# Shaping an antibody against a Streptomyces anti-sigma factor antagonist

An isoleucine on a helix of the Streptomyces anti-sigma factor antagonist anchored this site, meeting both the heavy chain (HC) and light chain (LC) of an antibody Fv. Nothing was assayed; all structures and effects on binding were computed.

Target sequence: MHPEFHIRHHDERDWTVIEIRGEVDVHTVPRIREDLGKKIQAGRHRLIVDLTDTTFMDSTGLGLLVSVHKRIRARAGALRLVIVNPDIRQIFTITSLDQIFPIYGSTQAALA

Starting Fv: VH: QITLKESGPTLVKPTQTLTLTCTFSGFSHSSRFALDSWIRQPPGKALEWLASIFGGELKNYNPSLKSRLTVTKDTSKNQVVLTMTNMDPVDTATYYCARELQSGEYYWGQGTLVTVSS VL: DIQMTQSPSSLSTSVGDRVTITCRASQDINNRLAWYQQKPGKAPKLLIYDASNLQSGVASRFSGSGSGTDFTFTISSLQPEDVATYFCQQYYSVPRTFGQGTKLEIK

The predicted pose of the binder on its target:
Amino acid sequence: MHPEFHIRHHDERDWTVIEIRGEVDVHTVPRIREDLGKKIQAGRHRLIVDLTDTTFMDSTGLGLLVSVHKRIRARAGALRLVIVNPDIRQIFTITSLDQIFPIYGSTQAALA
Amino acid sequence: QITLKESGPTLVKPTQTLTLTCTFSGFSHSSRFALDSWIRQPPGKALEWLASIFGGELKNYNPSLKSRLTVTKDTSKNQVVLTMTNMDPVDTATYYCARELQSGEYYWGQGTLVTVSS
Amino acid sequence: DIQMTQSPSSLSTSVGDRVTITCRASQDINNRLAWYQQKPGKAPKLLIYDASNLQSGVASRFSGSGSGTDFTFTISSLQPEDVATYFCQQYYSVPRTFGQGTKLEIK
């Protein structure tokens, strides 16, 4: 069990930045879903999901991001991803999800 | 030894449902980290991508065939299954499975010819 | 759907000749293009990915170039074992689509 999973958030201008550290899988996705769902219900429809410190992602994590995208699109919002780890980025490439999500190399780039 | 093997019927009558199974052998990685695809090639024609599944649940289908296709993955059996409903003679083709690993390695099965005729 | 159009549809040339095959996408696919070789009765073999990257274990006489909508596959000096059909494929968007192929023969 990795003790280092946690979620942090902060606001930058009109974006809500959600930082996810550790593994994104069947065991952690429910907590991530709840946290993102609260932001959306509170009217935060411009989200940056920062995966810089995400060490692992599987199909459950990808499915969560697709579902969040649909919810945000229904509210005319925007969802952007920050991905530095090439192994994580490759998952988006082979699934063609990099054509759905704007992916950036840093939070600064995602804010521009 | 790494192998992908397509199995299923070689002759199907019009309107029947085709079920094909791809069985993976010799991979050291869990299939939950692989993108598995079904591709077909009618005789003398271009390859046509049908469906893909990543891990156990993330699926994509060719939109022109989506209503007829289902792909599933059983990681415990190391198998990926394609179901295609309402077969027609124009669906006669060699059907391939393929696996793309996160490392960039890419493997094809030998293919299986499926003929659709009365 | 992104349509992939190859040219020529067939080509007959001599051992040692330079071979050029083109592939045009109906819209911008960046560099998300692969080239495959297929011999009769066999599954396709990946030669080139991301438009210009040679797959491990593939002979250096094969190369690719291009981005956007226009792509070129080259065999610098044709060998007898290169007789096959060659396909391009885009993987920029779903559905992944293939060119119709180019049959390559030796005179």

Antibody residues carry an HC or LC prefix and are numbered sequentially along each chain; unprefixed residues belong to the target. Initially, that isoleucine, Ile94, touched HC Leu35, HC Phe54 and HC Glu100, while its backbone hydrogen-bonded to LC Arg96. Each mutant was built from and compared with the current lead, the best design up to that point.

## 1. HC Phe33 to glutamine

Glutamine in place of HC Phe33, in CDR-H1, was predicted to improve binding, and this mutant became the current lead. Phenylalanine had rested against Phe56. Glutamine preserved that contact, reached Asp58 and hydrogen-bonded to the Met57 backbone, while HC Arg32 gained a backbone-to-backbone hydrogen bond with Ser59. A polar tip probably suited the exposed backbone of this target loop.

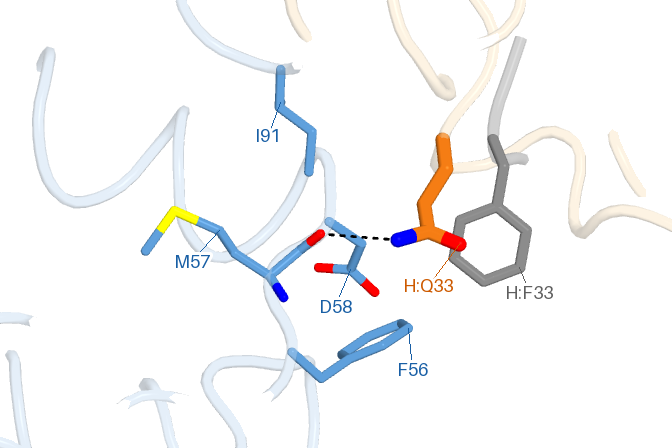
Glutamine (orange) in place of HC Phe33 (gray), with target residues Phe56, Met57 and Asp58 (blue). Here and below, any dashes link polar atoms that lie close in one sampled model; the text follows the consensus of the predictions, so the two can differ.

## 2. HC Gln102 to threonine

Threonine in place of HC Gln102, in CDR-H3, was predicted to be neutral and was not retained. Glutamine had packed against Gln90 and Ile91, whereas the shorter threonine reached only Ile91. The Gln90 contact apparently contributed little here.

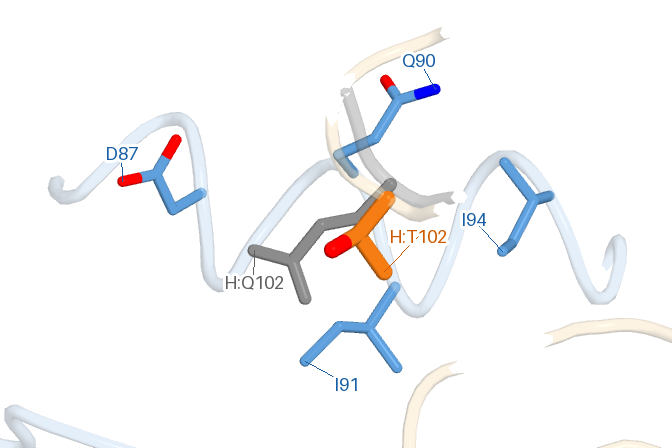
Threonine in place of HC Gln102, with Gln90 and Ile91.

## 3. HC Glu57 to asparagine

In CDR-H2, asparagine in place of HC Glu57 was predicted to be harmless but offered no gain, so glutamate stayed. A hydrogen bond to Thr60 gave way to packing and hydrogen bonds with Ser59, including its backbone. The exchange seemed an even trade.

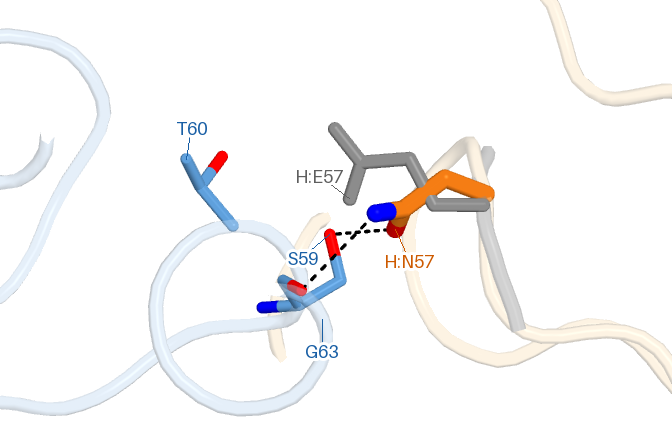
Asparagine in place of HC Glu57, with Ser59 and Thr60.

## 4. LC Tyr92 to leucine

Leucine in place of LC Tyr92, in CDR-L3, was predicted to be beneficial and was carried forward. Tyrosine had both packed against Gln99 and hydrogen-bonded to it. Leucine kept the packing, and its backbone formed a hydrogen bond with Ser96; elsewhere, HC Arg32 gained one with Thr60. The smaller side chain may have let the loop settle closer.

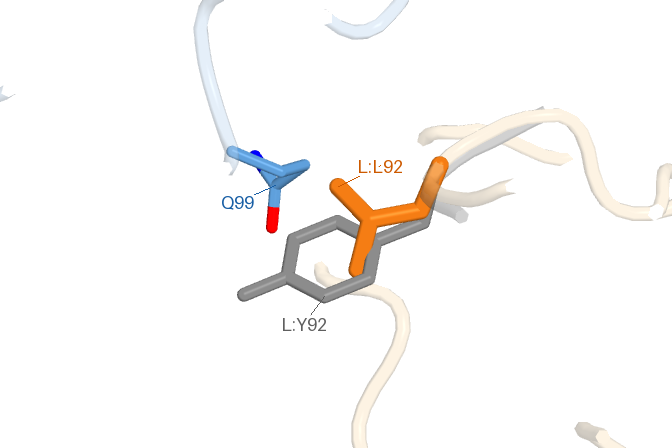
Leucine in place of LC Tyr92, with Gln99.

## 5. HC Gly55 to glutamine

Glutamine in place of HC Gly55, in CDR-H2, was predicted to impair binding and was discarded. Glycine had only grazed Ser59. Glutamine hydrogen-bonded to that residue's backbone, but HC Arg32 lost its salt bridge with Asp58 and its hydrogen bonds with Ser59 and Thr60. Those losses in a neighboring loop probably outweighed the local gain.

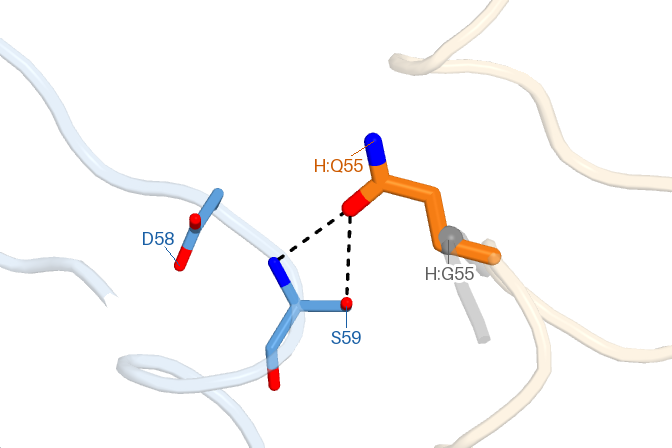
Glutamine in place of HC Gly55, with Asp58 and Ser59.

## 6. LC Leu92 to threonine

Threonine in place of LC Leu92 was predicted to be harmful, so leucine remained. The backbone hydrogen bond to Ser96 and the packing against Gln99 dwindled to glancing contacts, and LC Arg32 lost its salt bridge with Asp98. A short side chain branching near the backbone may have supported this edge of the interface poorly.

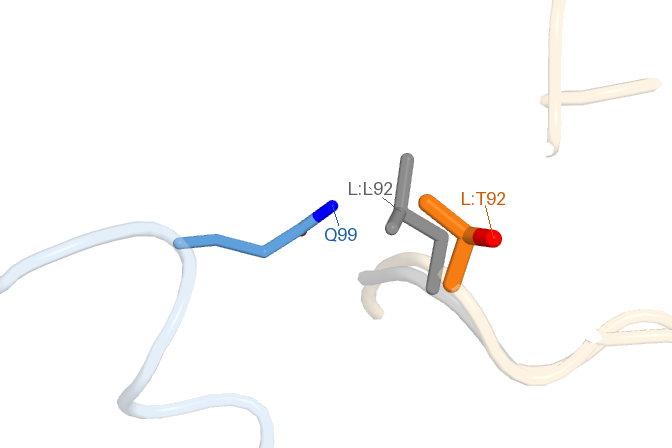
Threonine in place of LC Leu92, with Gln99.

## 7. LC Arg32 to phenylalanine

Phenylalanine in place of LC Arg32, in CDR-L1, was predicted to be strongly deleterious and was rejected. Arginine had paired with Asp98, lain against Thr93 and hydrogen-bonded to the Thr93 backbone. The mutant could not be placed reliably on the target, leaving its contacts unknown. Loss of the positive charge was a plausible cause.

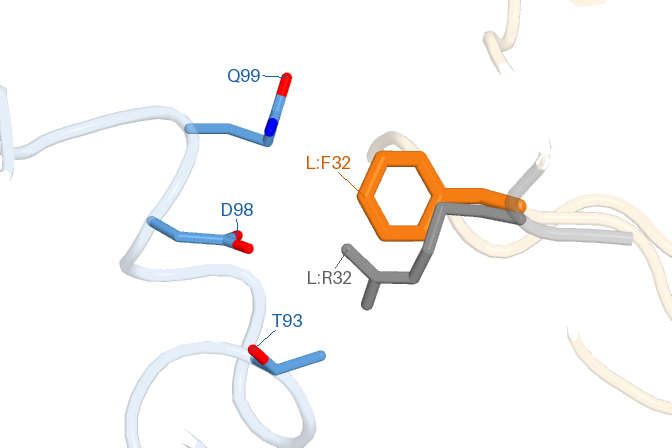
Phenylalanine in place of LC Arg32, overlaid on the earlier design's pose, with Thr93 and Asp98.

## 8. HC Gln102 to isoleucine

Isoleucine in place of HC Gln102 was predicted to be helpful and joined the current lead. Glutamine had by then contacted Asp87, Gln90 and Ile91, with a hydrogen bond to the Asp87 backbone. Isoleucine kept only the packing against Gln90 and Ile91. Since the similarly branched threonine had made no difference, the larger nonpolar surface was the likelier advantage.

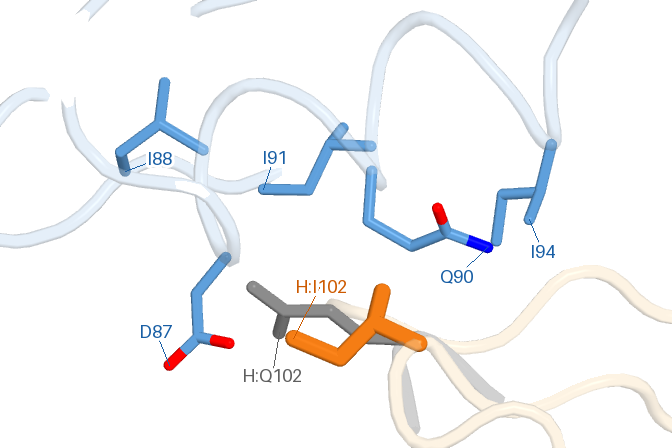
Isoleucine in place of HC Gln102, with Asp87, Gln90 and Ile91.

## 9. HC Gly55 to proline

Proline in place of HC Gly55 was predicted to impair binding severely, and glycine was kept. Proline packed against Ser59, which glycine had merely brushed, so the contacts did not explain the result. Together with the glutamine mutant, it suggested that the loop needed glycine's small size or backbone freedom.

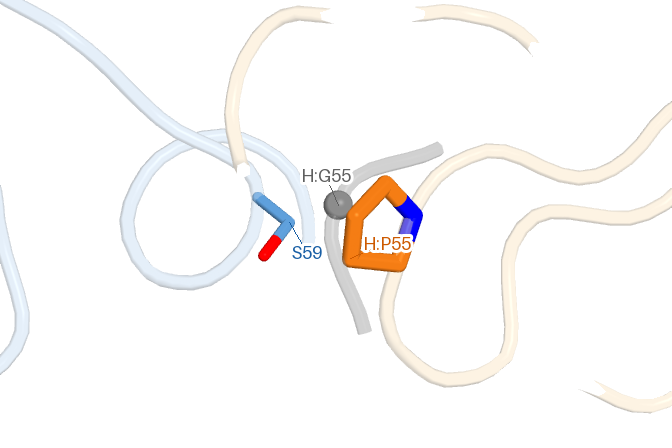
Proline in place of HC Gly55, with Ser59.

## 10. HC Leu101 to glycine

Glycine in place of HC Leu101, in CDR-H3, was predicted to be neutral and was set aside. Neither residue touched the target consistently, which probably explained why the whole side chain was dispensable.

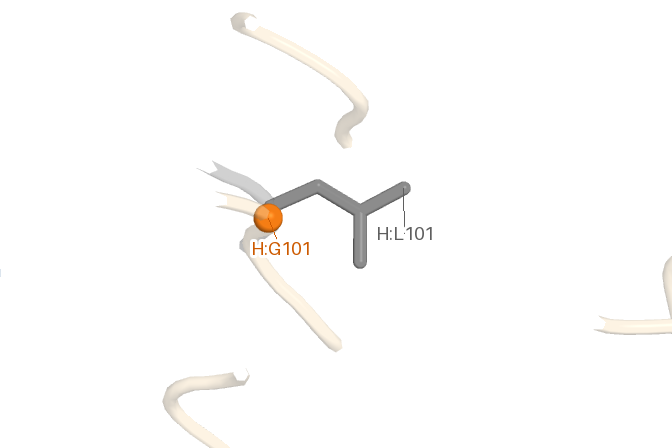
Glycine in place of HC Leu101, with no target residue near enough to draw.

## 11. HC Gln33 and LC Leu92 to arginine

Arginine in place of both HC Gln33 and LC Leu92 was predicted to leave binding about the same, and neither edit was adopted. HC Arg33 maintained the contacts with Phe56, Asp58 and the Met57 backbone. LC Arg92 likewise packed against Gln99 and kept the backbone hydrogen bond to Ser96. Arginine's long stem and polar tip apparently covered both roles, although offsetting effects could not be excluded.

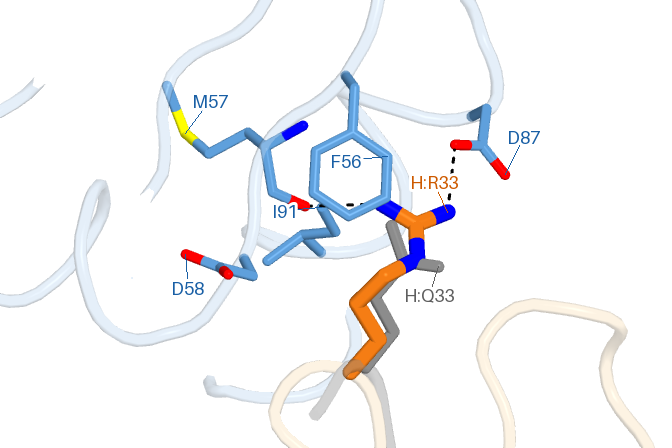
Arginine in place of HC Gln33, with Phe56, Met57 and Asp58.

## 12. LC Arg32 to tyrosine

Tyrosine in place of LC Arg32 was predicted to be deleterious, so the current lead stood. Tyrosine preserved the packing against Thr93 and lay against Asp98, but offered that carboxylate a hydrogen bond instead of a salt bridge. Its hydroxyl, which phenylalanine lacks, seemed only a partial substitute for a positive charge.

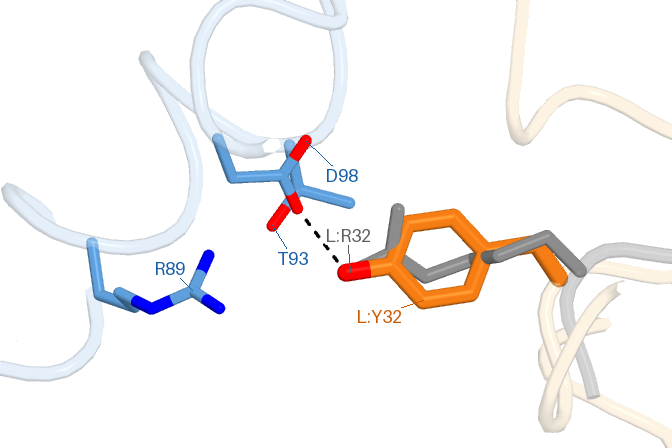
Tyrosine in place of LC Arg32, with Arg89, Thr93 and Asp98.

## 13. HC Glu57 to alanine and HC Asn60 to methionine

Alanine in place of HC Glu57 and methionine in place of HC Asn60, both in CDR-H2, were together predicted to improve binding and were retained. The old residues had only skimmed Ser59 and Thr95, respectively. Now the HC Ala57 backbone hydrogen-bonded to Ser59, and HC Met60 packed against Thr95.

Nearby, HC Arg32 gained a salt bridge with Asp25 and contact with Phe56, while packing against Asp58 passed from HC Arg32 and HC Gln33 to HC Phe54. The heavy chain may have seated itself more snugly, but neither edit could be credited alone.

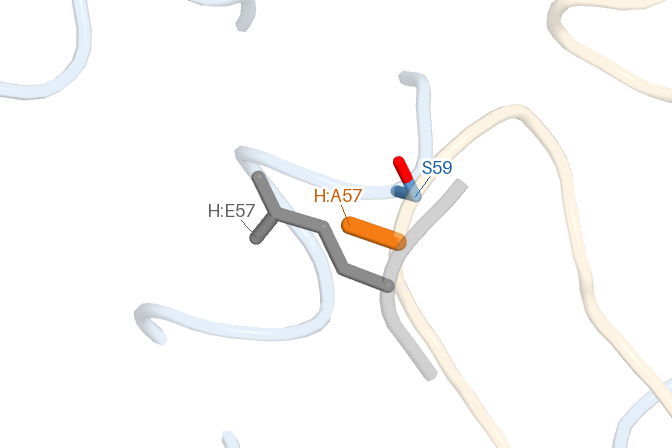
Alanine in place of HC Glu57, with Ser59.

## 14. LC Arg32 to leucine and LC Leu92 to glycine

Leucine in place of LC Arg32, combined with glycine in place of LC Leu92, was predicted to be very harmful, and both were dropped. The Asp98 salt bridge and Ser96 hydrogen bond vanished, Gln99 was scarcely reached, and HC Ala57 lost its bond to Ser59. The pair probably loosened the light chain's hold, though their separate shares were unresolved.

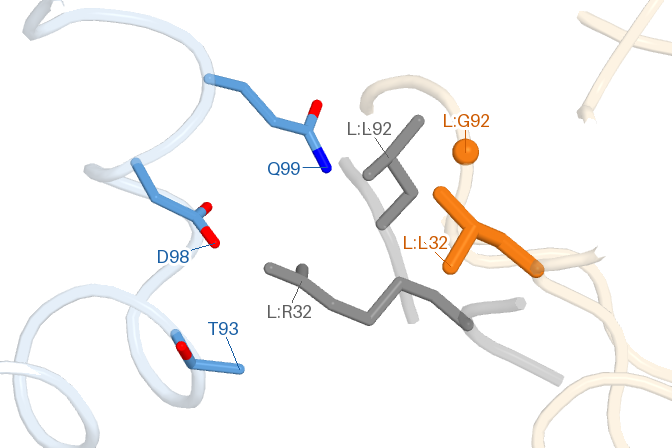
Leucine in place of LC Arg32 and glycine in place of LC Leu92, with Thr93, Asp98 and Gln99.

## 15. LC Val94 to isoleucine

Isoleucine in place of LC Val94, in CDR-L3, was predicted to be neutral, so valine stayed. Valine had brushed Ser96, and isoleucine also grazed Thr95. The extra carbon apparently added little useful packing.

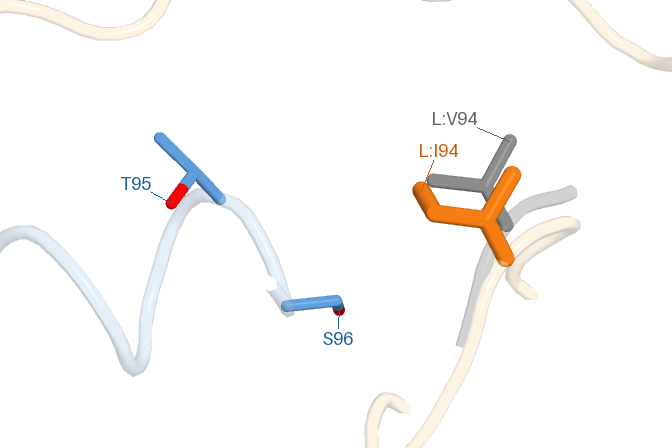
Isoleucine in place of LC Val94, with Thr95 and Ser96.

## What the target wants from a binder

Mutant 13 was the best design, predicted to bind far better than the start. It carried HC Gln33, HC Ala57, HC Met60, HC Ile102 and LC Leu92, and its interface was modelled with confidence.

Final Fv: VH: QITLKESGPTLVKPTQTLTLTCTFSGFSHSSRQALDSWIRQPPGKALEWLASIFGGALKMYNPSLKSRLTVTKDTSKNQVVLTMTNMDPVDTATYYCARELISGEYYWGQGTLVTVSS VL: DIQMTQSPSSLSTSVGDRVTITCRASQDINNRLAWYQQKPGKAPKLLIYDASNLQSGVASRFSGSGSGTDFTFTISSLQPEDVATYFCQQYLSVPRTFGQGTKLEIK

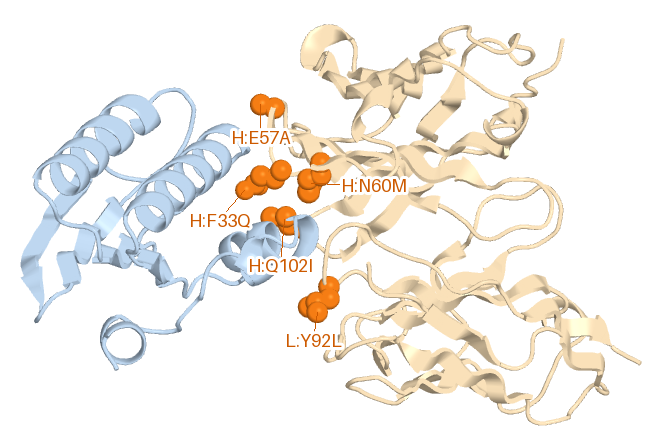
The final complex, with the target pale blue, the antibody pale orange and side chains that differ from the start as orange spheres.

The predictions favored nonpolar side chains against the target's helices: HC Ile102 beside Ile91 and, in combination with HC Ala57, HC Met60 beside Thr95. HC Phe54 spanned Leu62, Ile91, Ile94 and Thr95, supported by HC Leu35 and HC Leu58, although these antibody positions were never varied.

Around that core, they favored a hydrogen-bond donor at HC position 33 for the Met57 backbone, arginine at LC position 32 for Asp98, and leucine, or perhaps another long nonaromatic side chain, at LC position 92 beside Gln99. HC Arg32, also unvaried, supplied a positive charge for Asp25 and Asp58. The predictions argued against replacing HC Gly55, shrinking LC Leu92 or removing the charge of LC Arg32.